Designing a minibinder for a staphylococcal DUF1474 protein

The target is a DUF1474 family protein from Staphylococcus, or possibly one domain of it. Its site is a helical surface where hydrophobic side chains lie beside charged and polar ones.

Target sequence: MNWELKNIISEIEIVKEKLDDITTAHTWFVDGNYVLDDISSHSDLKEYGFKYKEHRIHNNHILDLLMVYMKRFDDLIKEFEQIEKASSENFGEESLNA

Starting binder, 68 residues: DEDDEEDVRKLIRLIRSFIESVKQTKNPARRAILKSQLLALAKVLSGLGSGEEVEEVVEEVDEVMEEN

Folding the sequences together gives this model.
């Protein structure tokens, strides 16, 4: 029941906050670095090239964080479902005994 | 009991938070992830509780799923 479910719901809230933070960070990255619809000058091409390492590091961090928290969400749902099934079975048995 | 009702209400508040996030998120990939997570939460809610408020929330989720 109860403390376990409350804990799981609270952990899902934290995961949502983390995923929201990741989305915000990536939005700032896109808004700051991909203003142009397309690259149309040699100057813009050079600027994009100079930022390659920074873009690679950022994108790798976003991907790592997304994978961690999306997996955490799925694991929490599985834990929730396992507790729900166990409670349903015990609830039925208690009703029969009562 | 009161603890079970409180857990259902807590989950409903969480689901509504996800619904709001779907409505405010324009990025298609993030919206798809949020919608997938929202479906998982709605399924869990349906297994945990029942009644008019649960049905209303599940219908609200279904409406959000059909929006582009």
């Amino acid at each position: 029941m109860n403390w376990e479910l409350k804990n799981i719901i609270s952990e899902i809230e934290i995961v949502k906050e983390k995923l929201d933070d990741i989305t915000t960070a990536h939005t700032w990255f896109v808004d700051g670095n991909y203003v142009l619809d397309d690259i149309s000058s040699h100057s813009d091409l050079k600027e994009y090239g100079f930022k390659y390492k920074e873009h690679r590091i950022h994108n790798n961090h976003i991907l790592d964080l997304l994978m961690v928290y999306m997996k955490r969400f799925d694991d929490l749902i599985k834990e929730f479902e396992q507790i729900e099934k166990a409670s349903s079975e015990n609830f039925g048995e208690e009703s029969l005994n009562a | 009991d009161e603890d079970d009702e409180e857990d259902v209400r807590k989950l409903i508040r969480l689901i509504r938070s996800f619904i709001e996030s779907v409505k405010q998120t324009k990025n298609p990939a993030r919206r798809a992830i949020l919608k997938s997570q929202l479906l998982a939460l709605a399924k869990v809610l349906s297994g945990l509780g029942s009644g008019e408020e649960v049905e209303e929330v599940v219908e609200e989720v279904d409406e959000v799923m059909e929006e582009n």

Binder helix 1 initially runs along target K6 to K16, while helix 2 covers target M70, F73, I77 and F80. Below, residues belong to the binder unless marked as the target's. All structures and changes in binding are predictions, not measurements. Each step mutates the baseline, the best design so far, and only mutations that improve it are kept.

1. Problem: What do A29->I and G47->N, both in helix 2, do? Solution: They give a predicted gain and enter the baseline. N47 rests against target E84, which glycine only grazed, while position 29 has no lasting contact either way. The added packing may help, though D7 loses its salt bridge to target K6.

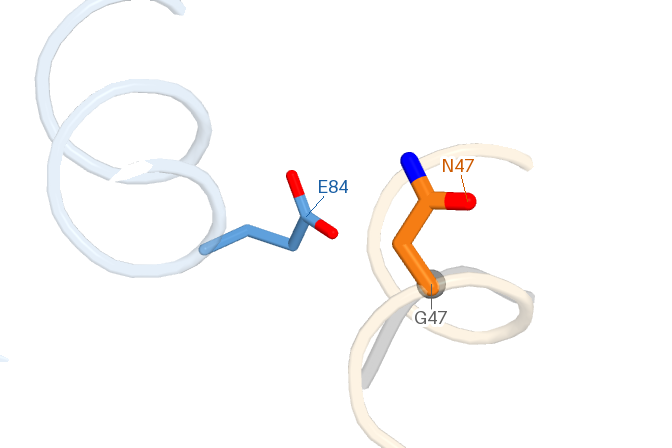
G47->N beside target E84, with the old side chain gray, the new one orange and the target blue. These views use one predicted model apiece and draw its polar contacts as dashes; the text follows the consensus of the predictions, so the two can differ.

2. Problem: How do R30->T and L41->E fare in helix 2? Solution: They come out far behind in the prediction, with no reliable bound arrangement. R30 had paired with target D20, and L41 lay against target F73 and I77. Burying a charge on that hydrophobic patch is a plausible cause.

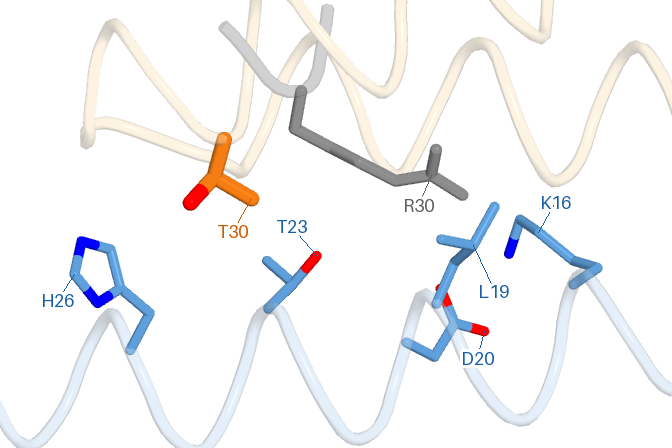
R30->T with target L19, D20 and T23.

3. Problem: What follows from L11->N, F18->M and A40->S? Solution: The predicted loss is large, and the binder's placement becomes uncertain. L11 skimmed target I9 and F80, F18 met target I12, K16 and F73, and A40 met target F73 and I77. Added polarity or the missing ring could be responsible.

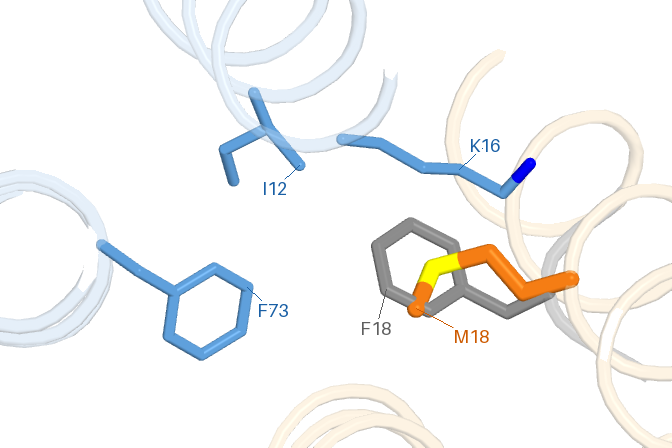
F18->M overlaid on the earlier pose, with target I12, K16 and F73.

4. Problem: What about F18->Q with R30->K? Solution: The calculation strongly disfavors the pair and finds no convincing complex. Lysine keeps the charge that faced target D20, whereas glutamine removes the ring against target I12 and F73. That casts suspicion on Q18 without clearing K30.

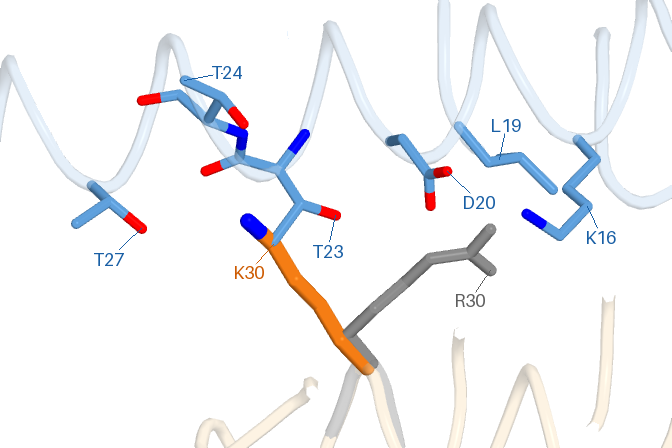
R30->K overlaid on the earlier pose, with target L19, D20 and T23.

5. Problem: How does helix 1 take D4->L, D7->N and F18->Y? Solution: This design comes out ahead in the prediction and becomes the baseline. L4 newly brushes target N2. Position 7 leaves target L5 to hydrogen-bond with the backbone of target N2 and touch target K6. Of the ring's contacts, Y18 keeps only target K16, while K10 regains a hydrogen bond to target S10. These polar contacts may help, but no mutation earns sole credit.

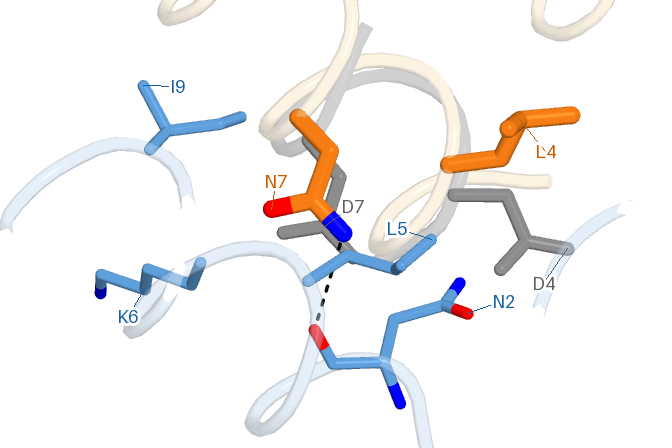
D7->N and D4->L with target N2, L5, K6 and I9.

6. Problem: What comes of L4->M and N7->Q? Solution: The result is a poorer predicted binder. Both side chains reach target L5, and position 7's backbone hydrogen bond moves from target N2 to K6. K10 loses its salt bridge to target E13, perhaps outweighing the new packing.

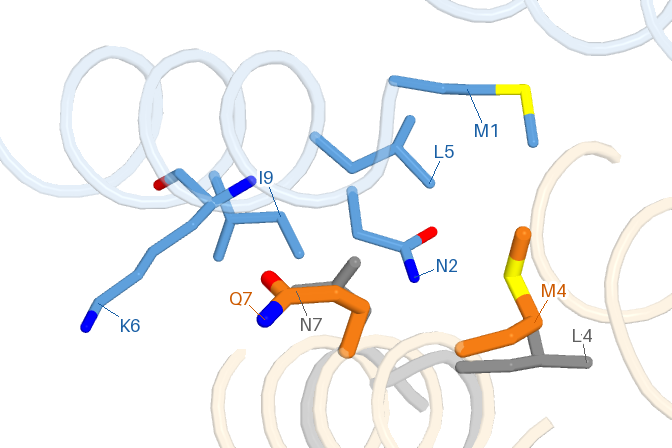
N7->Q and L4->M with target N2, L5 and K6.

7. Problem: How does helix 2 respond to L34->F and V44->L? Solution: It suffers a predicted loss. F34 finds a new contact with target L19, and L44 retains target I77 and F80. However, both position 44 and K43 let go of target E81, which may cost more than F34 adds.

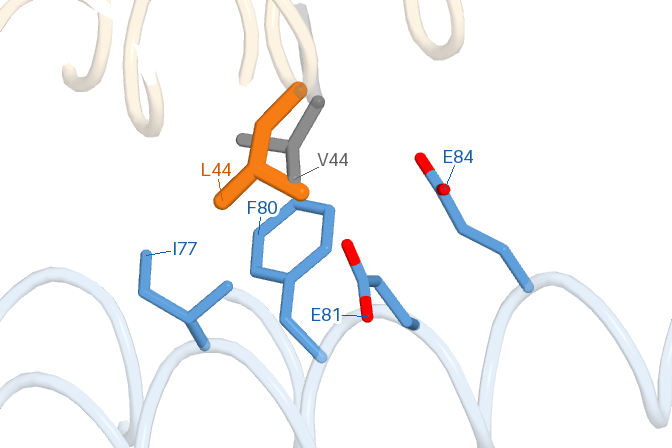
V44->L with target I77, F80 and E81.

8. Problem: What happens with A40->R, V44->A and L48->D? Solution: The design is far less likely to bind, by the model, and has no dependable pose. The original residues together covered target F73, I77 and F80. Two charges and a shortened side chain probably suit this oily surface poorly.

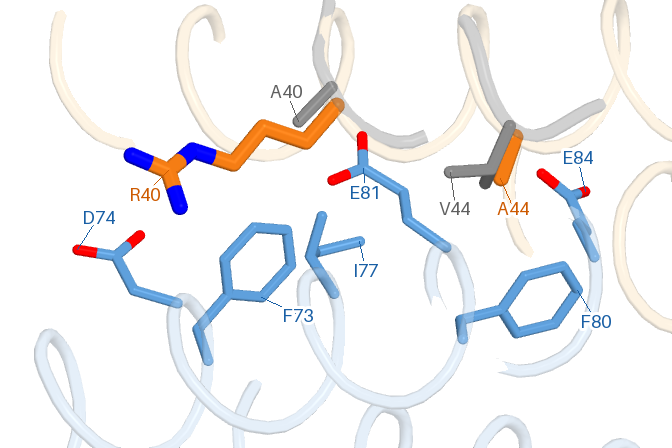
A40->R and V44->A overlaid on the earlier pose, with target F73, I77 and F80.

9. Problem: Where do E6->W and R30->Y lead? Solution: The prediction is about level, so the baseline stays. W6 swaps a salt bridge with target K6 for packing. Y30 gives up target D20, but hydrogen-bonds to target H26 and touches target L66. The trades seem to balance.

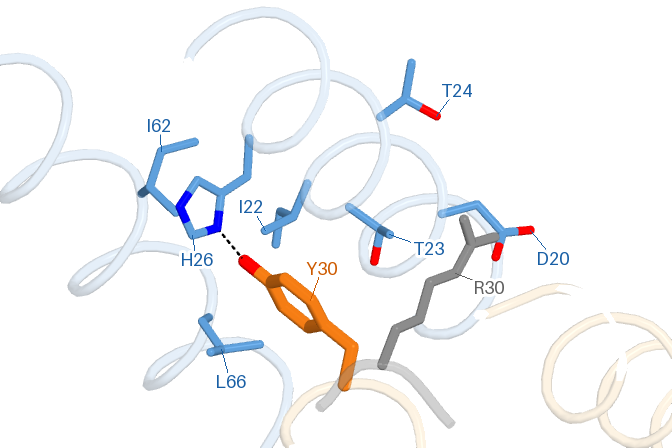
R30->Y with target D20, T23, H26 and L66.

10. Problem: What do L4->I, E6->I and L11->F do in helix 1? Solution: They come out behind in the prediction. I4 still only grazes target N2, while F11 sits more fully against target I9 and F80. Salt bridges from E6, K10 and K43 to target K6, E13 and E81 disappear, possibly explaining the decline.

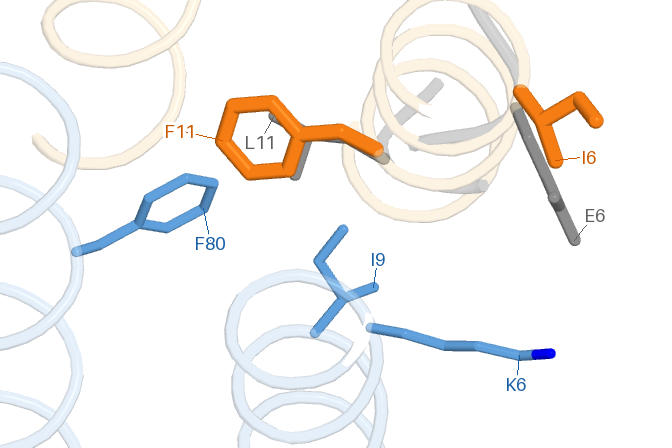
L11->F and E6->I with target K6, I9 and F80.

11. Problem: How do D3->S and Q37->G fare? Solution: A large predicted loss follows, leaving no trustworthy complex. D3 had touched target N2, and Q37 lay on target F73. Glycine removes that side chain and may also loosen helix 2.

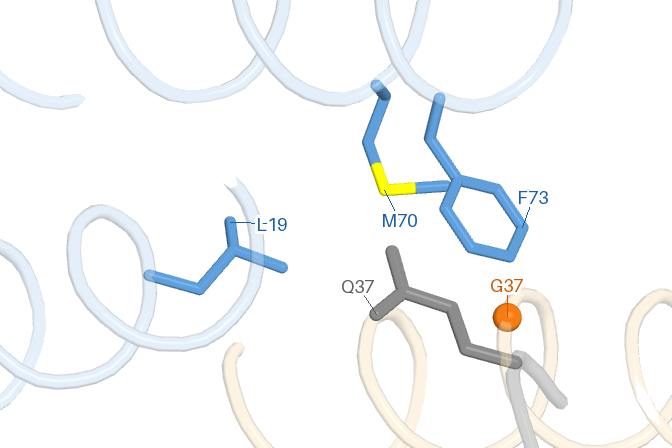
Q37->G with target L19, M70 and F73.

12. Problem: What is the effect of L14->I and Y18->L? Solution: They make a much poorer predicted binder that cannot be placed reliably. L14 had fitted against target I12 and E13, and Y18 against target K16. Both replacements are hydrophobic, suggesting that shape matters here too.

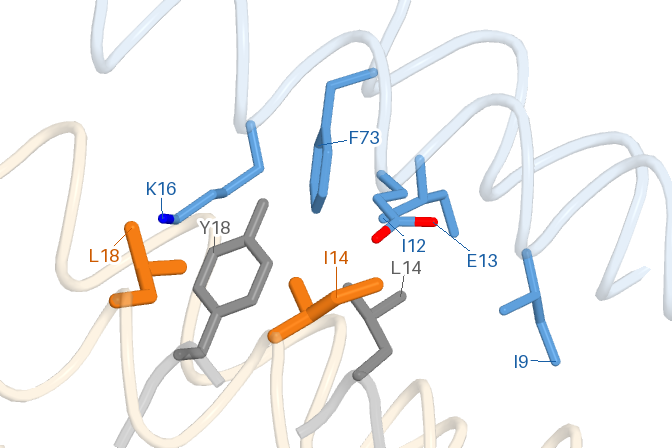
L14->I and Y18->L with target I12, E13 and K16.

13. Problem: What about D3->A with L11->R? Solution: The pair is heavily disfavored by the calculation, with no clear docking. Alanine shortens the residue beside target N2, and arginine brings charge near target I9 and F80. Since L11 made little contact, it may instead support the binder's own fold.

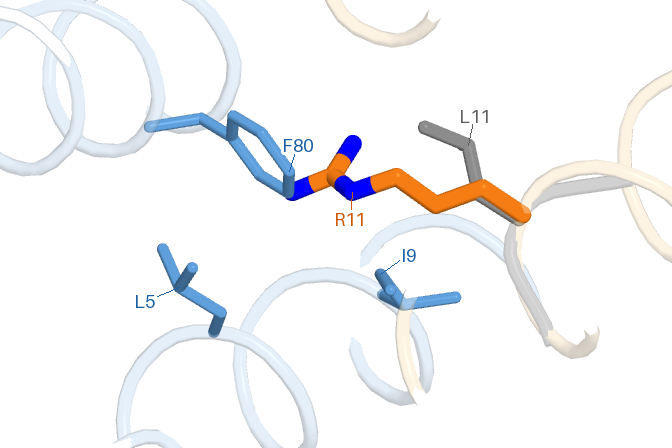
L11->R overlaid on the earlier pose, with target L5, I9 and F80.

14. Problem: What results from D3->Y, N7->F and K43->I? Solution: The design falls far behind in the prediction. Y3 adds target M1, and F7 reaches target L5, I9 and F80. Yet hydrogen bonds to target N2 and S10 vanish, as does the salt bridge to target E81. Extra packing apparently fails to compensate.

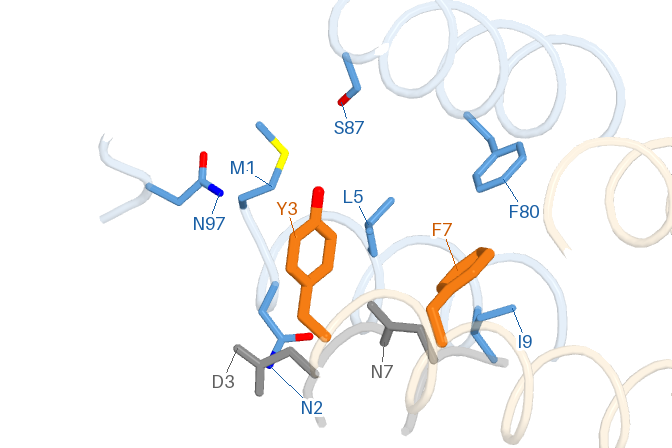
N7->F and D3->Y with target M1, N2, L5, I9 and F80.

15. Problem: How do L11->D and R30->K combine? Solution: Binding becomes much less likely, by the model, and the pose is unresolved. Aspartate puts charge near target I9 and F80, while lysine alters the partner of target D20. Both positions have changed in earlier losses, so blame remains uncertain.

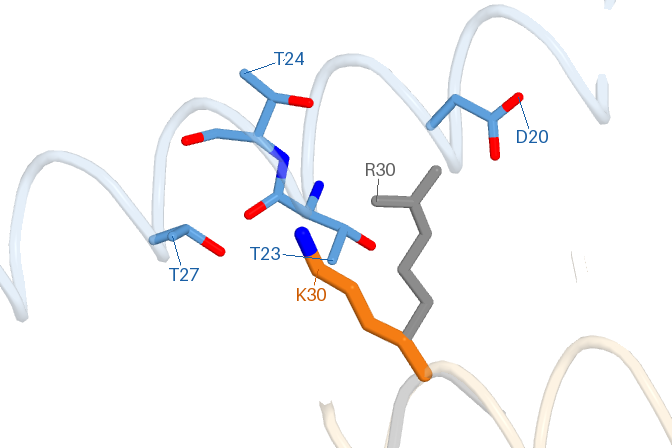
R30->K overlaid on the earlier pose, with target D20 and T23.

16. Problem: What follows from L14->Y, S21->Y and K43->R? Solution: The predicted loss is large, with no credible arrangement. Tyrosines may crowd helix 1 where L14 met target I12 and E13 and S21 hydrogen-bonded to target K16. R43 preserves the charge that paired with target E81.

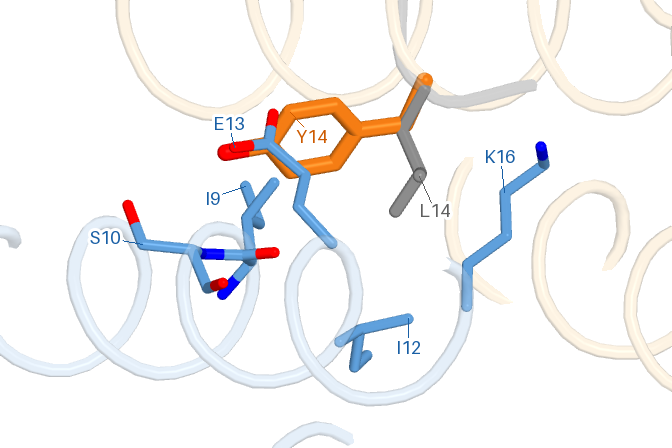
L14->Y overlaid on the earlier pose, with target I12, E13 and K16.

17. Problem: What do K10->Q and R30->I do? Solution: They are favored by the calculation and join the baseline. Q10 keeps the hydrogen bond to target S10 and replaces the salt bridge to target E13 with another hydrogen bond. I30 drops target D20, retains target T23 and, along with I33, reaches target L66. This hydrophobic cover may help, though neither mutation is tested alone.

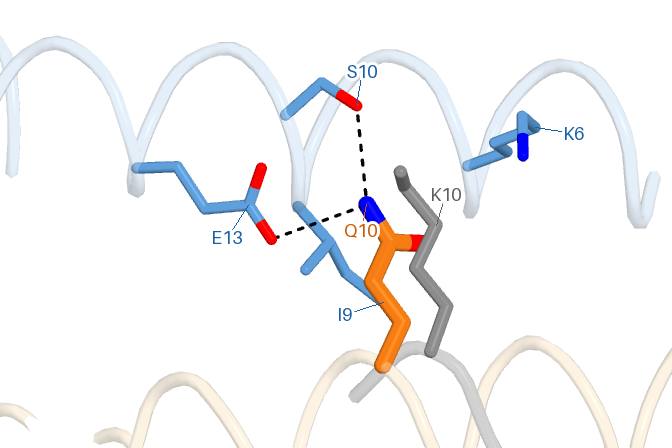
K10->Q with target I9, S10 and E13.

The best design combines steps 1, 5 and 17 and is a far better predicted binder than the start. It carries D4->L, D7->N, K10->Q, F18->Y, A29->I, R30->I and G47->N, and its interface is modelled with confidence.

Final sequence: DEDLEENVRQLIRLIRSYIESVKQTKNPIIRAILKSQLLALAKVLSNLGSGEEVEEVVEEVDEVMEEN

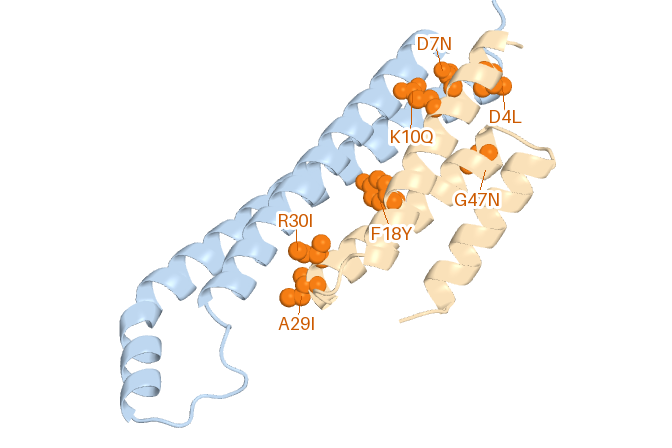
The final complex, with the target pale blue, the binder pale orange and side chains changed from the start as orange spheres.

What does this target want? Mutations come in groups here, so preferences at single positions are inferences. On helix 2, the predictions favor an uncharged, mostly aliphatic face: I30 and I33 by target L66, then Q37, A40, L41, V44 and L48 across target F73, I77 and F80, with N47 beside target E84. The salt bridge to target D20 appears dispensable.

On helix 1, they favor leucines at 11 and 14, an aromatic ring at 18, and hydrogen-bonding side chains: N7 for the backbone of target N2, Q10 for target S10 and E13, and S17 and S21 for target K16. They disfavor designs with charge at 11, 40, 41 or 48, glycine at 37, or added bulk that comes at the expense of polar contacts.